Q: How can a binder grip a site made mostly of loops, where greasy side chains lie among acids and histidines? The target is a putative bacterial hydrolase or acyltransferase of the alpha/beta superfamily, and its partner is an 88-residue minibinder.

Target: MFFLHGLDSSSKGTKGRWFARHFPEMCIPDFQGDLTTRISALEALCRGCNKLVLVGSSFGGLMATCFAMRHPNRCQSLVLLAPALNFPEFSPPEEKIAVPTSLCIGRQDTVTPPDKVLPLAQQTFSKLQIFSYDDDHMLHNSFEELDWDKLLHKK

Starting binder: MNFKEMIDYLNNEDDNDDDDEKAKKFLSSEEALRIVVRASKGSSFSVIAFRVYLFTYKVAEKLNLSKEEAEEVKRKGERVLEEYRRNQ

This is the structural model for those sequences.
Amino acid sequence: MFFLHGLDSSSKGTKGRWFARHFPEMCIPDFQGDLTTRISALEALCRGCNKLVLVGSSFGGLMATCFAMRHPNRCQSLVLLAPALNFPEFSPPEEKIAVPTSLCIGRQDTVTPPDKVLPLAQQTFSKLQIFSYDDDHMLHNSFEELDWDKLLHKK
Amino acid sequence: MNFKEMIDYLNNEDDNDDDDEKAKKFLSSEEALRIVVRASKGSSFSVIAFRVYLFTYKVAEKLNLSKEEAEEVKRKGERVLEEYRRNQ
């Protein structure tokens, strides 16, 4: 399992520290640079791995999506938290990928708004569950209340 | 303040100094936004723009800006991005 942080965050951000405390088996690497550099770094870390569970927040959600588009048969599932699919250089694939994906998003998100993100996610994933909350981009109210055991297949 | 110092300030949950008016005024300024753009030199315009919009969101959140104040910071960000684009 991997947690992928946002653009100007790190493994020491709020969500990274929360995952380190509650799911100590989760790999929480640091990423820097542009999207291509971050995807390549993830590919190197995951070399030879299968049945990957990727949790991505904001720009990390975009990373997870792009990785799954390149390597759909290596991914067990994705959990996307306010994913930056509205990033201008993102394009959905010609054919949807079958990676089971849970997408959590705040209705008041002004950075990655649902009206931009959700259509792009629906064009990308054939097995998509959408969870919409009264929350902002950081999911301040919702994040710790998610059923992480279910989302991460830890039941 | 440089880019790293601004990001550290905005991400610090323990920093609840309501009397730091000088930092609040600077972080909501066009000068702070130009620093964000300069720190992003070498990145694609898409990355620079996303970073600017994320910065304006974090400023509005950290400083507890009103809706009108938050929109003004966002408009400052848009002006700085347009200035950058014109100079490319």

A: Each round tests one swap on the parent, the best design so far. Every structure and change in binding here is a model's prediction, with no experiment behind it.

Q: True or false: E61Y, in the binder's fourth helix, costs some binding.

A: False; predicted binding rises greatly. Glu61 sits near the target's Asp136, acid against acid. Tyr61 removes that charge and rests on target His140, while binder Tyr57 gains packing against Asp136. Both lost repulsion and new contact plausibly help. This becomes the parent.

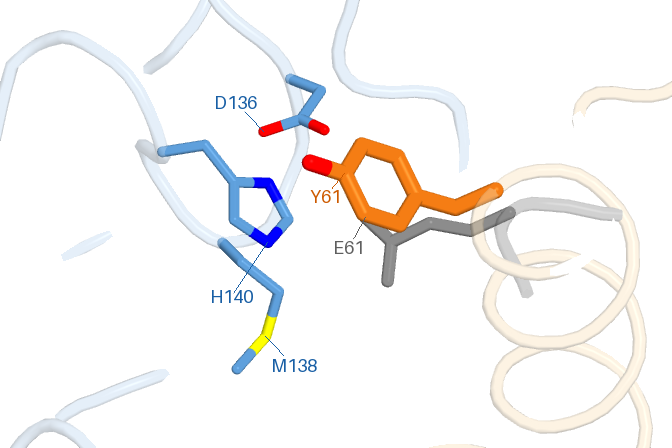
E61Y, with the old side chain gray, the new one orange, and target Asp136, Met138 and His140 blue. Throughout, dashed lines are the polar contacts of just the one model drawn; the description keeps to bonds found in a majority of the models.

Q: Would you expect Y57F, one turn back, to destabilise the complex?

A: No, predicted stability stays about level, and the parent stands. The ring still lies against target Val111, Asp136, His137 and Met138. It loses a hydrogen bond to Asp136 but reaches His140, so the hydroxyl seems dispensable, or its loss is offset.

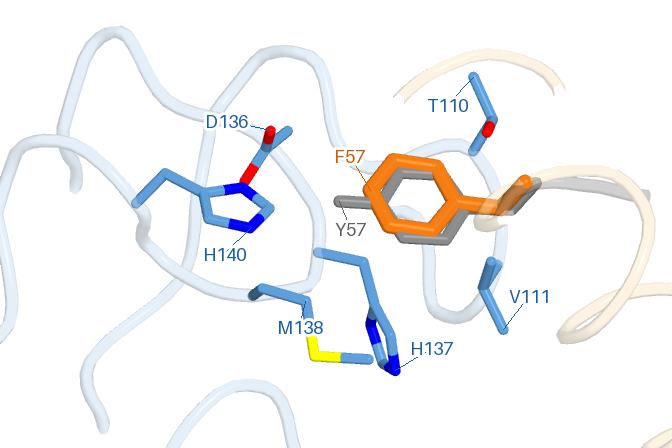
Y57F with target Val111, Asp136, His137, Met138 and His140.

Q: Does binding rise after Y57N?

A: No, it is predicted to fall. Asn57 hydrogen-bonds to target Asp136 but gives up Val111, His137 and Met138, and binder Val47 and Phe50 lose some packing. Together with the previous round, this suggests that the ring matters more than the hydrogen bond.

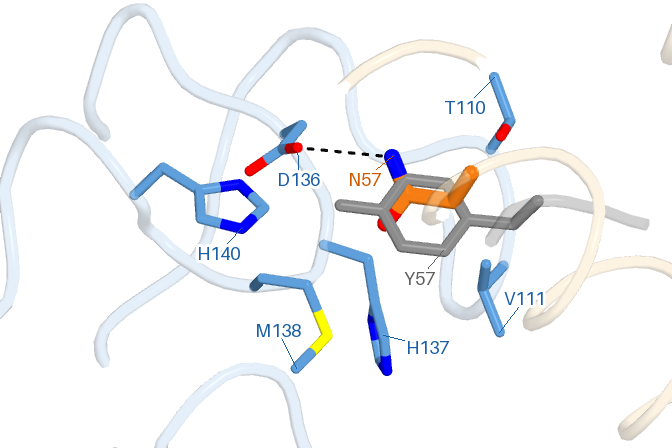
Y57N with target Val111, Asp136, His137 and Met138.

Q: What does E13R, in a binder loop, do to affinity?

A: It lowers predicted affinity sharply. Glu13 hydrogen-bonds to target His140, whereas Arg13 finds no lasting partner. A carboxylate can accept a hydrogen bond from histidine, a role that arginine cannot fill.

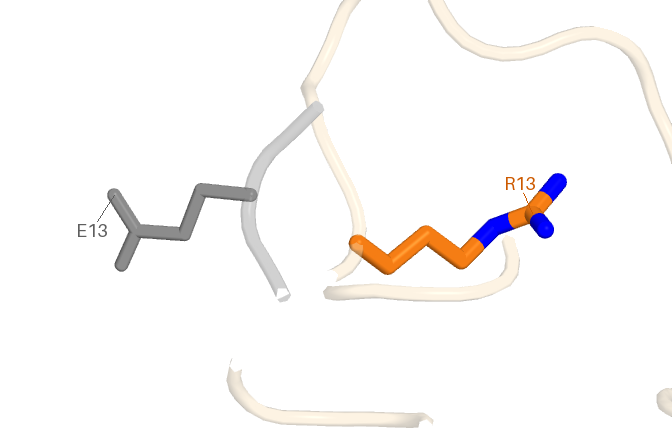
E13R, with the old binder laid onto the new pose and no target residue near enough to draw.

Q: True or false: F50T, in the fourth helix, weakens binding.

A: True, and the predicted loss is large. Phe50 nestles among target Leu7, Phe59, Ala84, Phe87, Val111 and Thr112. With threonine, the binder cannot be placed reliably, probably because such a small, polar side chain leaves this largely hydrophobic pocket unfilled.

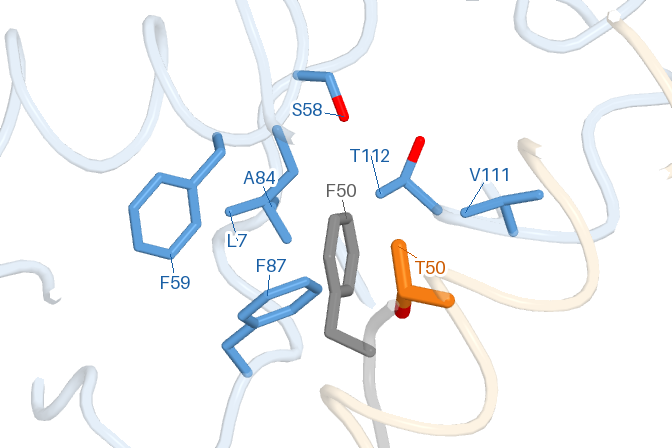
F50T with target Leu7, Phe59, Ala84, Phe87, Val111 and Thr112.

Q: Would R51Q, next door, destabilise the complex?

A: Yes, the modelled complex is less stable. Arg51 lies against target Leu7 and Asp8, forming a salt bridge with the latter. Neutral Gln51 keeps only Leu7. Binder Lys58 picks up a bridge to Asp8, apparently without making up the difference.

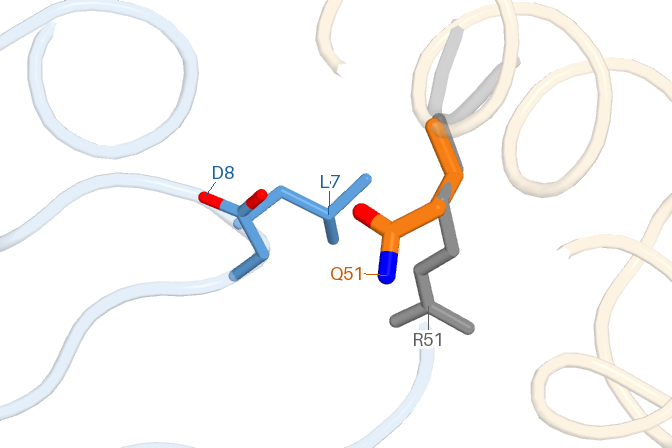
R51Q with target Leu7 and Asp8.

Q: Does binding go up with V47L, on the same helix?

A: Yes, predicted binding rises, and the swap is carried forward. Val47 touches target Leu7 and Phe87; the longer leucine also reaches Asp34 and Phe59, likely filling the space better. Elsewhere, binder Ile7 meets target Asp8, and binder Ser44 hydrogen-bonds to target Glu89.

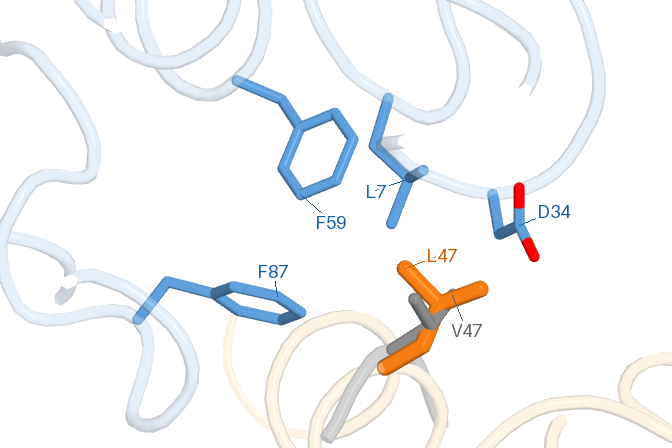
V47L with target Leu7, Asp34, Phe59 and Phe87.

Q: What does Y61E do to this new parent's affinity?

A: It lowers the computed affinity. The restored glutamate hydrogen-bonds to target His140, but the ring's packing is gone and an acid again sits near target Asp136, against which binder Tyr57 no longer packs. The hydrogen bond seems too little compensation.

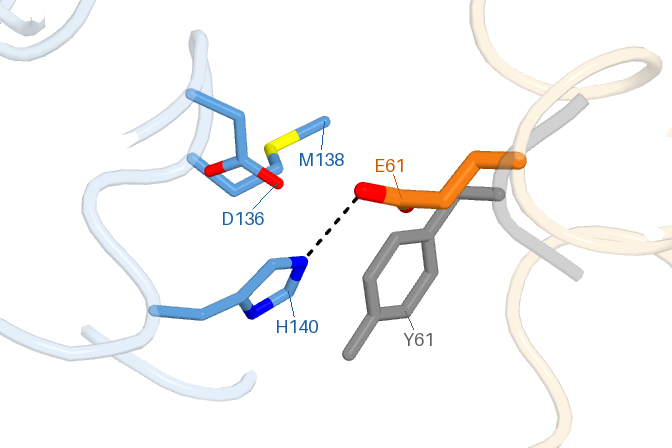
Y61E with target Asp136, Met138 and His140.

Q: True or false: S46M, early in the fourth helix, sacrifices binding.

A: True; predicted binding drops steeply. Met46 touches target Phe87, Pro88 and Glu89 just as serine does, while binder Arg51 loses target Leu7. Extra bulk may shift the helix, though the contacts do not explain so large a drop.

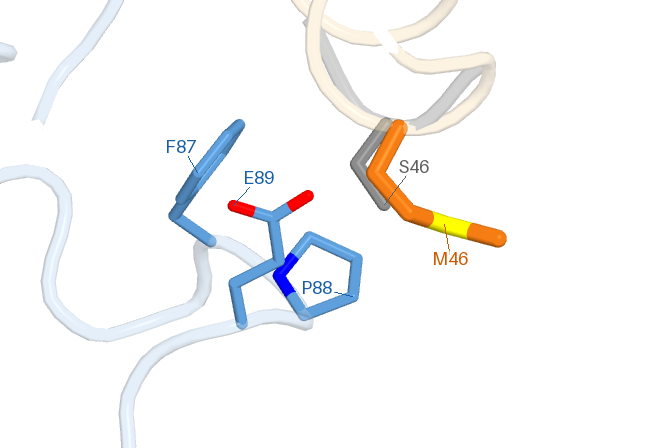
S46M with target Phe87, Pro88 and Glu89.

Q: Would you expect Y61P to make the complex less stable?

A: Yes, far less in the prediction. Pro61 loses the contact with target His140, and packing lapses between binder Arg51 and target Leu7, and between binder Tyr57 and target Asp136. Proline lacks a backbone amide hydrogen, so it may also distort the helix.

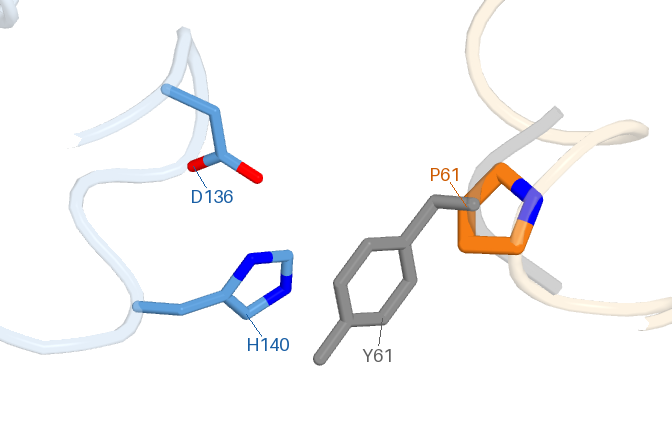
Y61P with target Asp136 and His140.

Q: Does S46Y increase binding?

A: No, modelled binding falls. Tyr46 keeps serine's target neighbours, Phe87, Pro88 and Glu89, but binder Ser44 loses its bond to Glu89 and binder Arg51 leaves target Leu7. With methionine also faring poorly, space here appears limited.

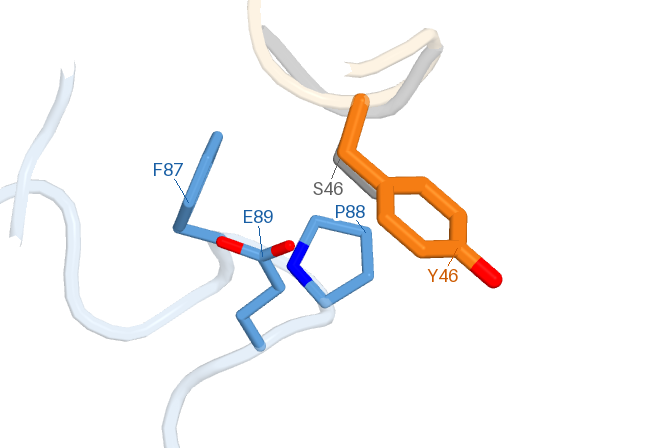
S46Y with target Phe87, Pro88 and Glu89.

Q: How does Y61F affect affinity?

A: Predicted affinity holds steady, so the parent keeps tyrosine. Either ring rests on target His140, suggesting that the aromatic surface does the work and the hydroxyl adds little.

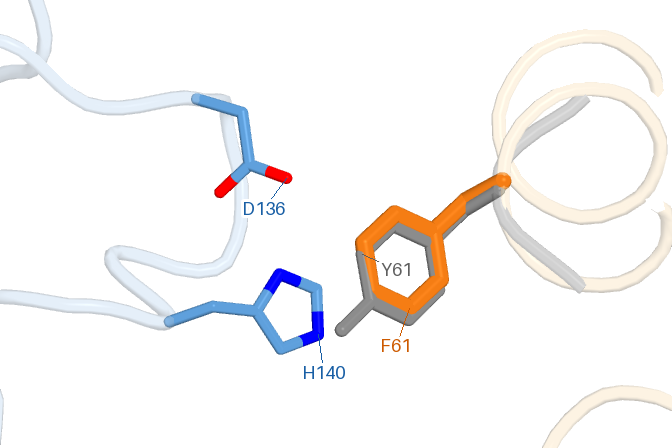
Y61F with target Asp136 and His140.

Q: True or false: R51L costs binding.

A: True, a great deal by prediction. Leu51 touches target Leu7 but cannot pair with Asp8, which also loses its contacts with binder Ile7 and Asn11. Binder Leu47 parts from target Phe87. New packing by binder Leu54 and a bridge from binder Lys58 to Asp8 seem poor substitutes.

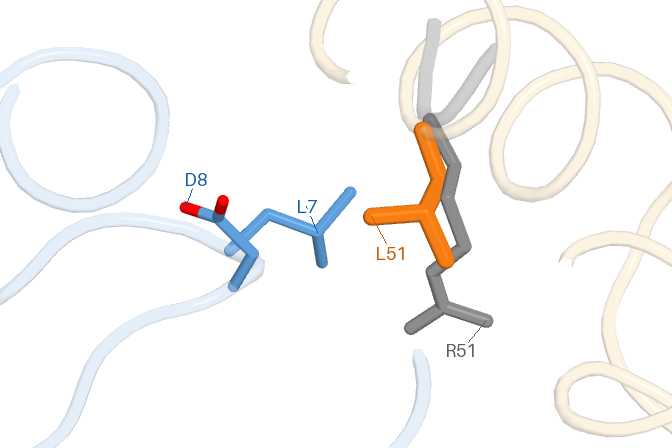
R51L with target Leu7 and Asp8.

Q: Would S43F, in the loop before the fourth helix, destabilise the complex?

A: No, it is predicted to stabilise it, and this becomes the parent. Ser43 has no persistent target contact, while Phe43 lies on target Gly33, where the lack of a side chain may let a ring approach the backbone. Binder Leu54 also gains target Leu7, and within the binder, Arg51 no longer sits close to the like-charged Arg38.

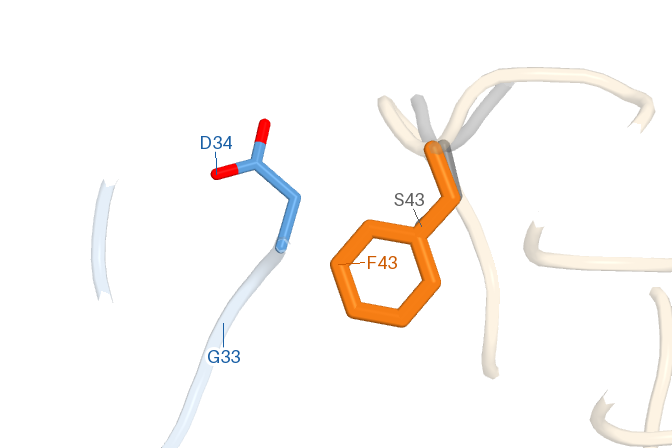
S43F with target Gly33 and Asp34.

Q: Does binding improve after L47K?

A: No, predicted binding falls heavily. Leu47 fits against target Leu7, Asp34, Phe59 and Phe87, but lysine yields no trustworthy arrangement of the complex. Despite the nearby acid, burying a charge among those greasy groups is probably too costly.

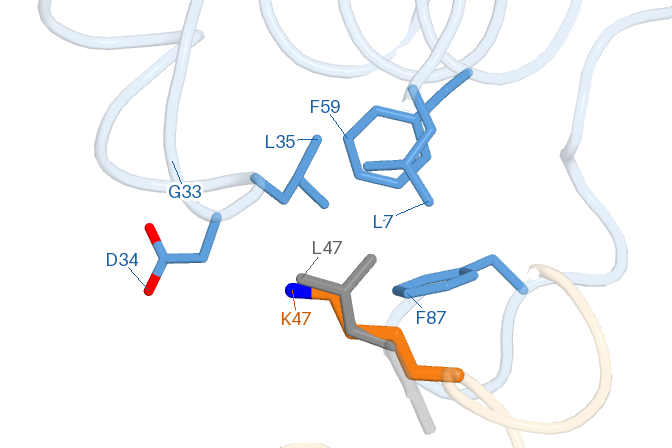
L47K with target Leu7, Asp34, Phe59 and Phe87.

Q: What happens to affinity with E13L?

A: It is expected to drop. Leucine loses the hydrogen bond to target His140 and makes no stable contact instead, while binder Phe50, Leu54 and Tyr57 shed contacts too. Since both replacements suffer, glutamate's bond likely matters.

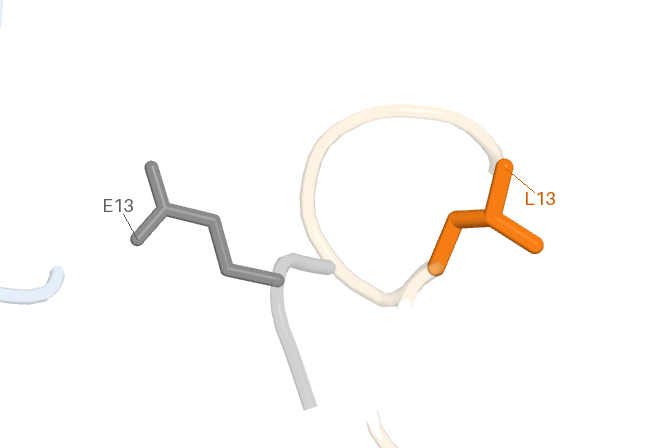
E13L, with the old binder overlaid on the new pose and no target residue within drawing range.

Q: True or false: R51H gives up some binding.

A: True, predicted binding declines. His51 still touches target Leu7 and Asp8, but a hydrogen bond replaces the salt bridge. Histidine is shorter and mostly neutral, so all three replacements point to the value of arginine's charge and reach.

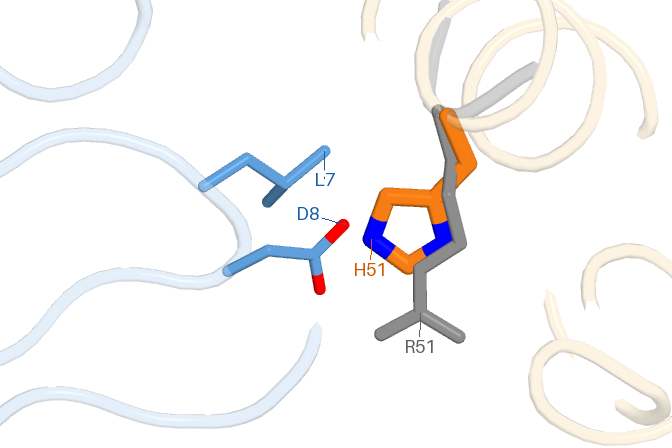
R51H with target Leu7 and Asp8.

Q: Which design comes out best overall?

A: The one carrying E61Y, V47L and S43F. It is predicted to bind far better than the start, with a confidently modelled interface.

Its sequence: MNFKEMIDYLNNEDDNDDDDEKAKKFLSSEEALRIVVRASKGFSFSLIAFRVYLFTYKVAYKLNLSKEEAEEVKRKGERVLEEYRRNQ

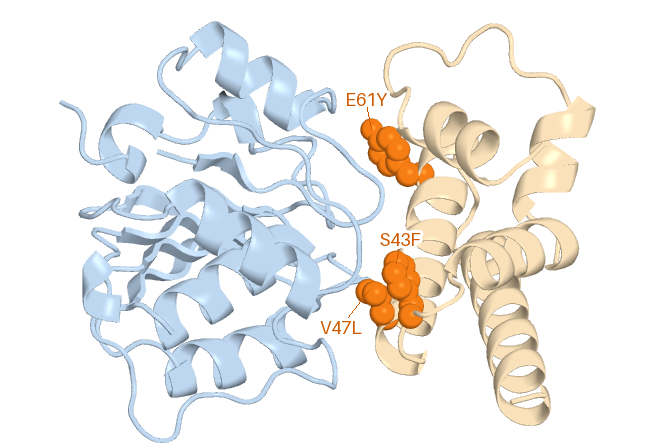
The final complex, with the target pale blue, the binder pale orange, and side chains that differ from the start as orange spheres.

Q: So what does this target want from a binder?

A: The predictions favor a helix with a hydrophobic centre: Phe50 in the pocket lined by target Leu7, Phe59 and Phe87, with Leu47 beside it. They favor aromatic rings at binder positions 57 and 61, along the target loop from Asp136 to His140, and Phe43 over target Gly33. Around these, binder Arg51 pairs with target Asp8, binder Glu13 bonds to target His140, and binder position 46 stays small.

They disfavor, on the binder, small polar replacements for the rings at 50 and 57, lysine at 47, bulk at 46, an acid or proline at 61, and giving up either Glu13 or Arg51.